# Designing a minibinder against ribonuclease P protein component 4

The target is ribonuclease P protein component 4 from Methanosarcinales.

Target sequence: MRLSKRRSLKKWEQDMAFQRISLLFKLAHSCNKDRPDRSMRYMKLALTIAMRYRARIPAELKKRVCKTCNTYLIPPDTVRIRLIDGYLVYTCLECGRKKRYPYKHISRR

Starting binder: MRLADIADRVDAGDRSPELARRINDAHFRYASQLPNRADAEDRAGDLLFLILDVFVDPDSARGRRARRRFVRDLRAIAAELERQ

All structures, and all effects of mutations on binding, are computed rather than measured.

## 1. I51K

The binder mutation I51K, in helix 3, ranks far worse than the starting sequence. Isoleucine rests against target R20, whereas the lysine mutant has no reliable predicted placement. A positive charge beside that arginine probably trades nonpolar packing for repulsion. The starting binder remains the parent sequence.

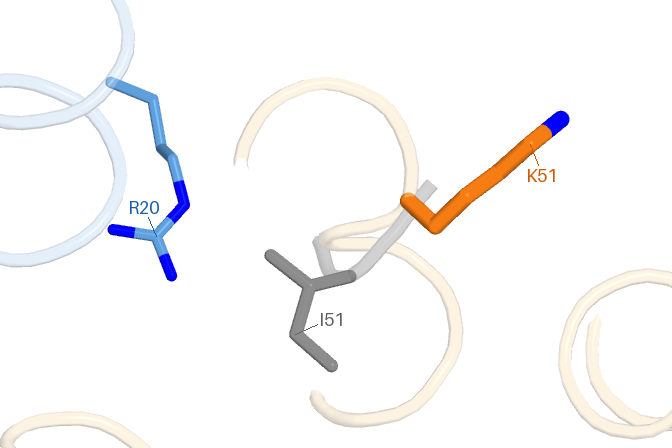
I51K laid onto the parent's pose beside target R20, with the old side chain gray, the new one orange and the target blue. In every panel, a dashed line is a polar contact in that particular model; the discussion ignores those that don't recur across predictions.

## 2. H27L, D46S, L48F

Together, H27L, D46S and L48F are expected to hurt greatly and are discarded. In the parent, binder H27 grazes target R20, binder D46 forms a salt bridge with target R41, and binder L48 lies against target R20 and L23. The mutant cannot be placed confidently. Serine gives up the charge pair and phenylalanine may crowd its neighbors, but their effects cannot be separated.

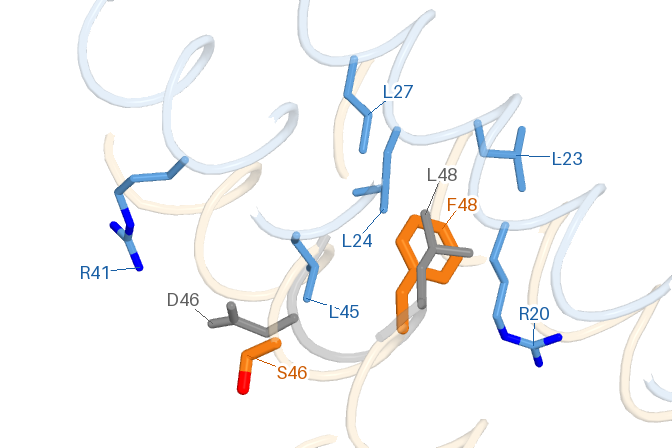
L48F and D46S with target R20, L23, L24, L27, R41 and L45.

## 3. N36G

N36G ranks about level with the parent sequence and is not adopted. Neither residue at this binder loop position keeps hold of the target, which may explain the indifference.

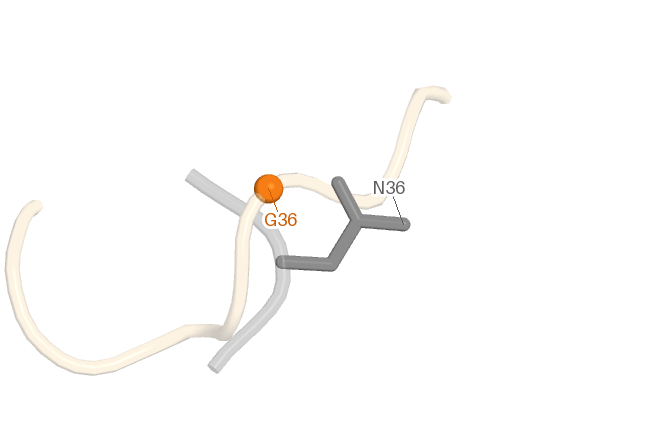
N36G, with no target residue near enough to draw.

## 4. P17V, G45D, L52Y, V56M

The mutant carrying P17V, G45D, L52Y and V56M ranks worse, so the parent stays. Binder P17 originally meets target W12, and binder V56 meets target L9, E13 and Y53. Binder L52 nestles among target M16, A17, R20, I49 and Y53, while binder G45 skims target L24, L27, Y42 and L45. No dependable complex emerges. Tyrosine may be too large, or aspartate unwelcome on a nonpolar surface.

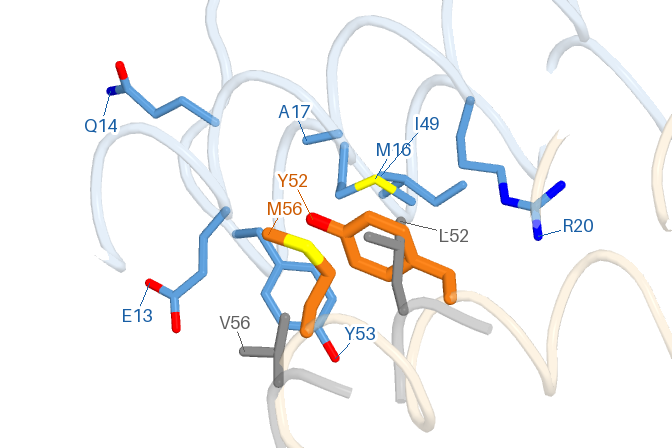
L52Y and V56M with target E13, M16, A17, R20, I49 and Y53.

## 5. N24D, F28V, E41H, V56I

Combining N24D, F28V, E41H and V56I is expected to help, and this mutant becomes the parent sequence. In binder helix 2, position 24 exchanges hydrogen bonds to target Q19 and R20 for a salt bridge with R20, and position 28 lets go of target L23. In helix 3, position 41 shifts from target L27 and Y42 to R38, while position 56 keeps target E13 and Y53. The new charge pair is a plausible contributor, though no mutation is isolated.

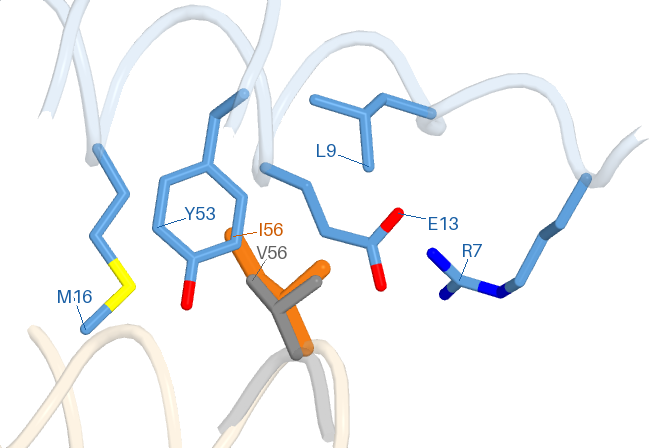
V56I with target R7, L9, E13, M16 and Y53.

## 6. P17R, N36G, D53P

With P17R, N36G and D53P, the binder ranks better, and all three are carried forward. Binder position 17 still lies against target W12. Glycine loses the hydrogen bond that binder N36 makes to target R38 in this parent. Proline surrenders a salt bridge with target R52 and only brushes target Y53. Meanwhile, binder D42 switches its salt bridge from target R41 to R38. These changes, mostly losses, do not explain the gain.

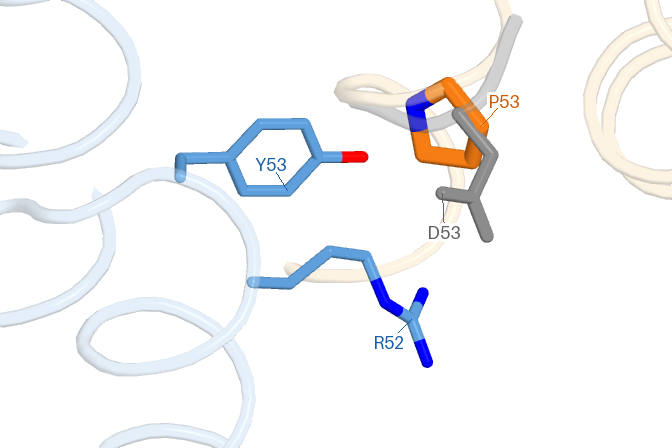
D53P with target R52 and Y53.

## 7. D24S, H27Y, A38Y, P53E

The set D24S, H27Y, A38Y and P53E is expected to hurt and is dropped. Binder Y27 reaches target L23, binder Y38 hydrogen-bonds to target D34, and binder E53 pairs with target R52. However, serine at position 24 replaces the salt bridge to target R20 with hydrogen bonds to target Q19 and R20. That exchange, or bulk at position 27, may outweigh the added contacts.

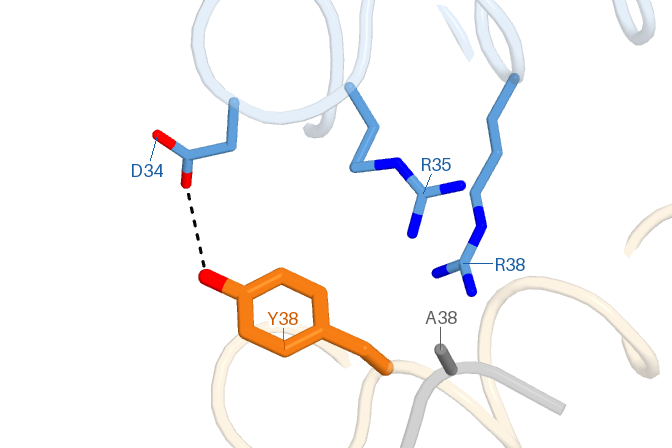
A38Y with target D34, R35 and R38.

## 8. R17W

On its own, R17W ranks worse, so arginine stays. Both side chains touch target W12 from binder helix 2, leaving the decline unexplained. Bringing two aromatic rings together is no guarantee of improvement.

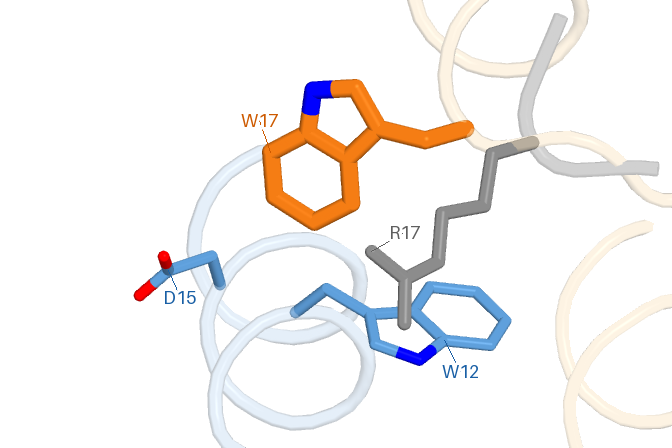
R17W with target W12 and D15.

## 9. H41S, L48F, F55V, R62E

H41S, L48F, F55V and R62E jointly rank far worse and are rejected. In the parent, binder H41 contacts target Y42, binder L48 target L23 and L24, and binder F55 target W12 and M16. Binder R62, in helix 4, sits beside the like-charged target R52, so glutamate looks attractive. Yet the mutant finds no convincing position, perhaps because of lost packing at positions 41 and 55 or crowding at 48.

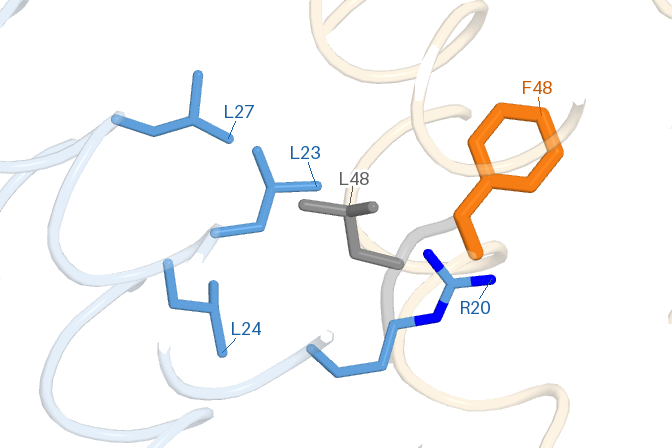
L48F with target R20, L23, L24 and L27.

## 10. R17A, L48E, F49Y, R62M

Introducing R17A, L48E, F49Y and R62M is expected to hurt severely, and the parent is retained. The replaced arginines lean on target W12 and R52, binder L48 on target L23 and L24, and binder F49 on target L45, T48 and I49. The mutant's placement is uncertain. Burying a carboxylate and a hydroxyl against largely nonpolar patches is a likely cost.

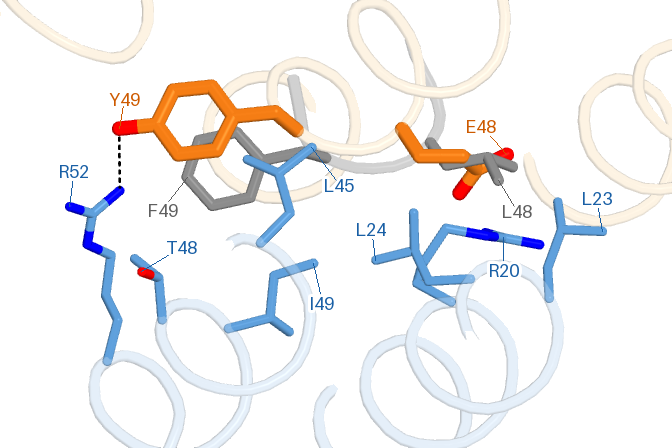
F49Y and L48E with target R20, L23, L24, L45, T48, I49 and R52.

## 11. D24W

The single mutation D24W ranks far worse and is not kept. Aspartate forms a salt bridge with target R20, while tryptophan yields no trustworthy complex. Lost charge, added bulk or both could be responsible.

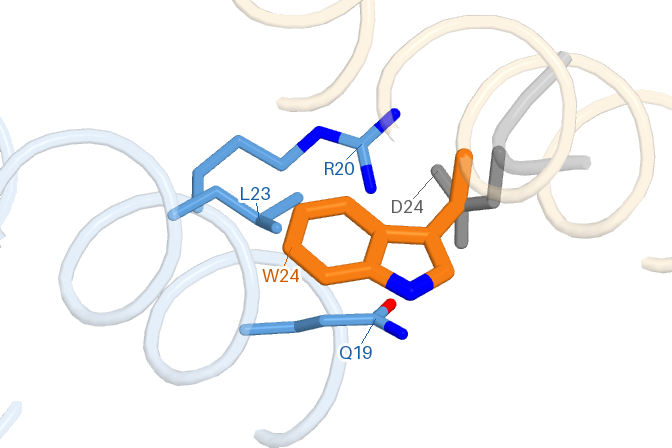
D24W laid onto the parent's pose, with target Q19, R20 and L23.

## 12. R17M, D24S, P53K

This mutant combines R17M, D24S and P53K and ranks far worse, leaving the parent unchanged. Binder R17 ordinarily touches target W12, but the mutant has no reliable arrangement to inspect. Serine cannot keep the salt bridge with target R20, and lysine, replacing a proline that brushes target Y53, may be repelled by nearby target R52.

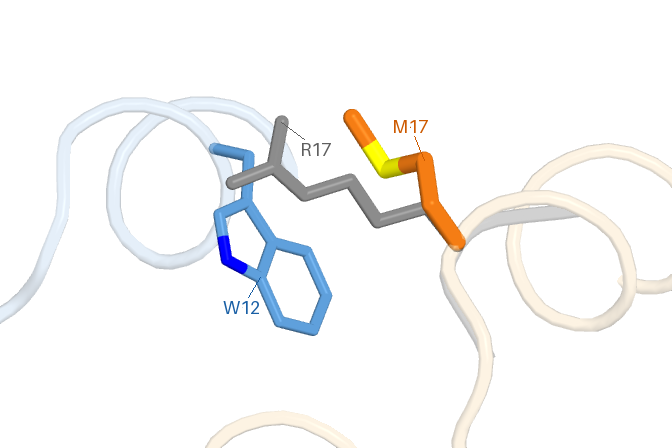
R17M laid onto the parent's pose, with target W12.

## 13. H41E, L52F, I56V

H41E, L52F and I56V are expected to hurt substantially and are set aside. In the parent, binder H41 meets target Y42, binder L52 fills the space between target M16, A17, R20, I49 and Y53, and binder I56 touches target E13 and Y53. The mutant's position is unresolved. Since the starting binder accommodates E41 and V56, suspicion falls on the bulky phenylalanine, without proof.

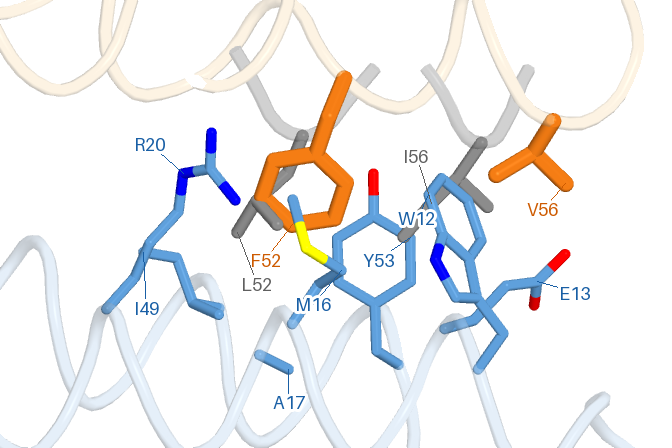
L52F and I56V with target W12, E13, M16, A17, R20, I49 and Y53.

## 14. H27A

H27A ranks far better and gives the new parent sequence. Neither histidine nor alanine at this helix 2 position holds a steady contact with the target. Elsewhere, binder D24 gains packing against target L23, binder A38 against target R38, and binder G36 makes a backbone hydrogen bond with target R35. Binder R17 and I51 lose target W12 and M16, respectively. The benefit appears indirect: a smaller side chain may let the helices settle more favorably.

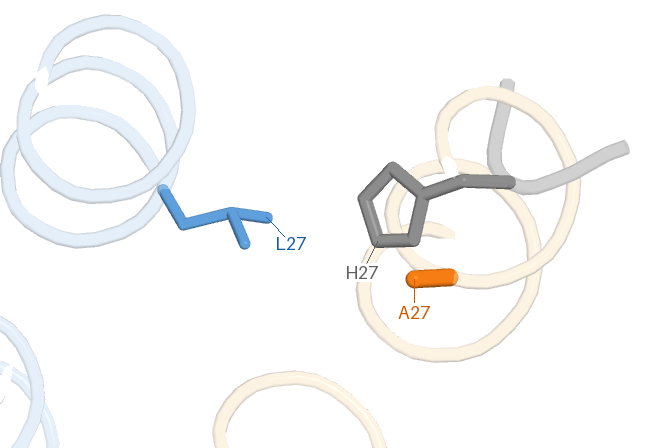
H27A with target L27.

## 15. A38D, F49Q, L52V

Taken together, A38D, F49Q and L52V are expected to hurt greatly, and none is kept. Binder D38 gains salt bridges with target R35 and R38. However, binder Q49 loses target L45 and T48, binder V52 loses target M16, and binder H41 withdraws from target C31 and R35. New charge pairs apparently cannot compensate for thinner packing.

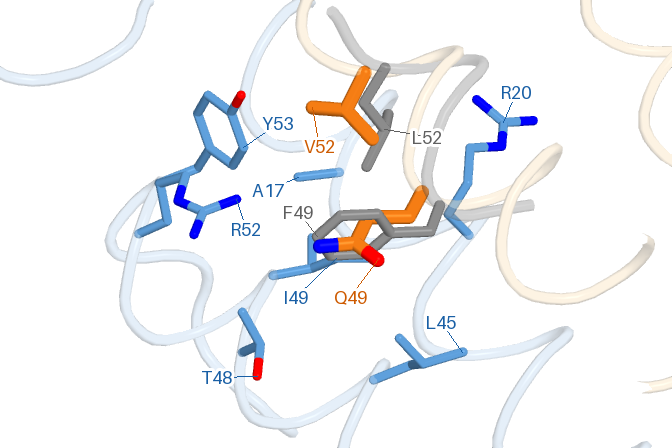
L52V and F49Q with target A17, R20, L45, T48, I49, R52 and Y53.

## 16. V28W, L52I, I56N

The mutant with V28W, L52I and I56N ranks far worse, and the parent stands. Beforehand, binder V28 touches target L27, binder L52 occupies its pocket, and binder I56 covers target W12, E13, M16 and Y53. Afterward, no credible complex is predicted. Tryptophan may clash, isoleucine's branching may fit the pocket poorly, and asparagine may be too polar for its surroundings.

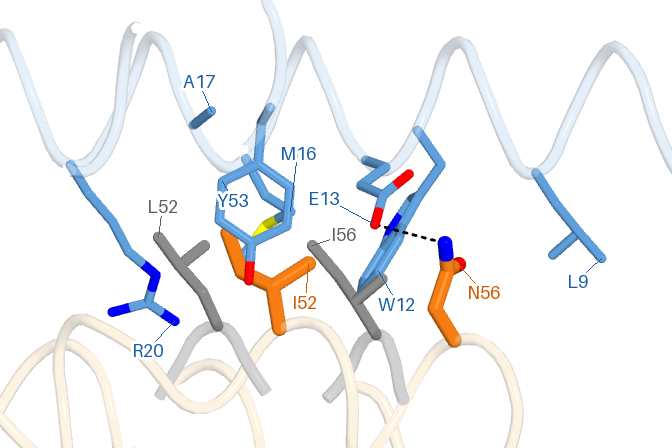
L52I and I56N with target L9, W12, E13, M16, A17, R20 and Y53.

## What this target wants from a binder

The best design is mutant 14, which ranks far better than the start and has a confidently predicted interface. It carries P17R, N24D, H27A, F28V, N36G, E41H, D53P and V56I.

Final sequence: MRLADIADRVDAGDRSRELARRIDDAAVRYASQLPGRADAHDRAGDLLFLILPVFIDPDSARGRRARRRFVRDLRAIAAELERQ

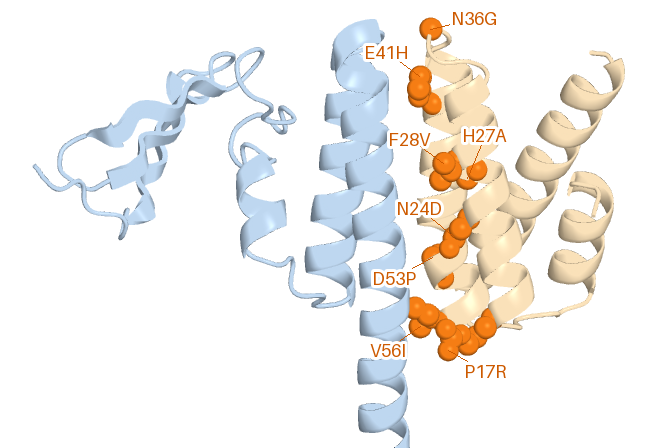
The final complex, with the target pale blue, the binder pale orange and side chains that differ from the start as orange spheres.

The predictions favor a nonpolar face on binder helix 3, made of L48, F49, I51, L52, F55 and I56. It covers target M16, L23, L24, L45, I49 and Y53 and rests against target R20. Around this face, they favor acidic side chains opposite arginines: binder D24 with target R20, binder D42 with target R38 and R41, and binder D46 with target R41. Binder H41 adds packing and hydrogen bonding at target Y42. The clearest single gain comes from a small alanine at binder position 27, which has no steady contact itself.

The single mutants argue against lysine at binder position 51 and tryptophan at 17 or 24. Every mutant that replaces binder L48, F49 or L52 also ranks lower, although always alongside other mutations. The predictions therefore favor keeping the shape and nonpolar character of these side chains, even when extra salt bridges are available in exchange.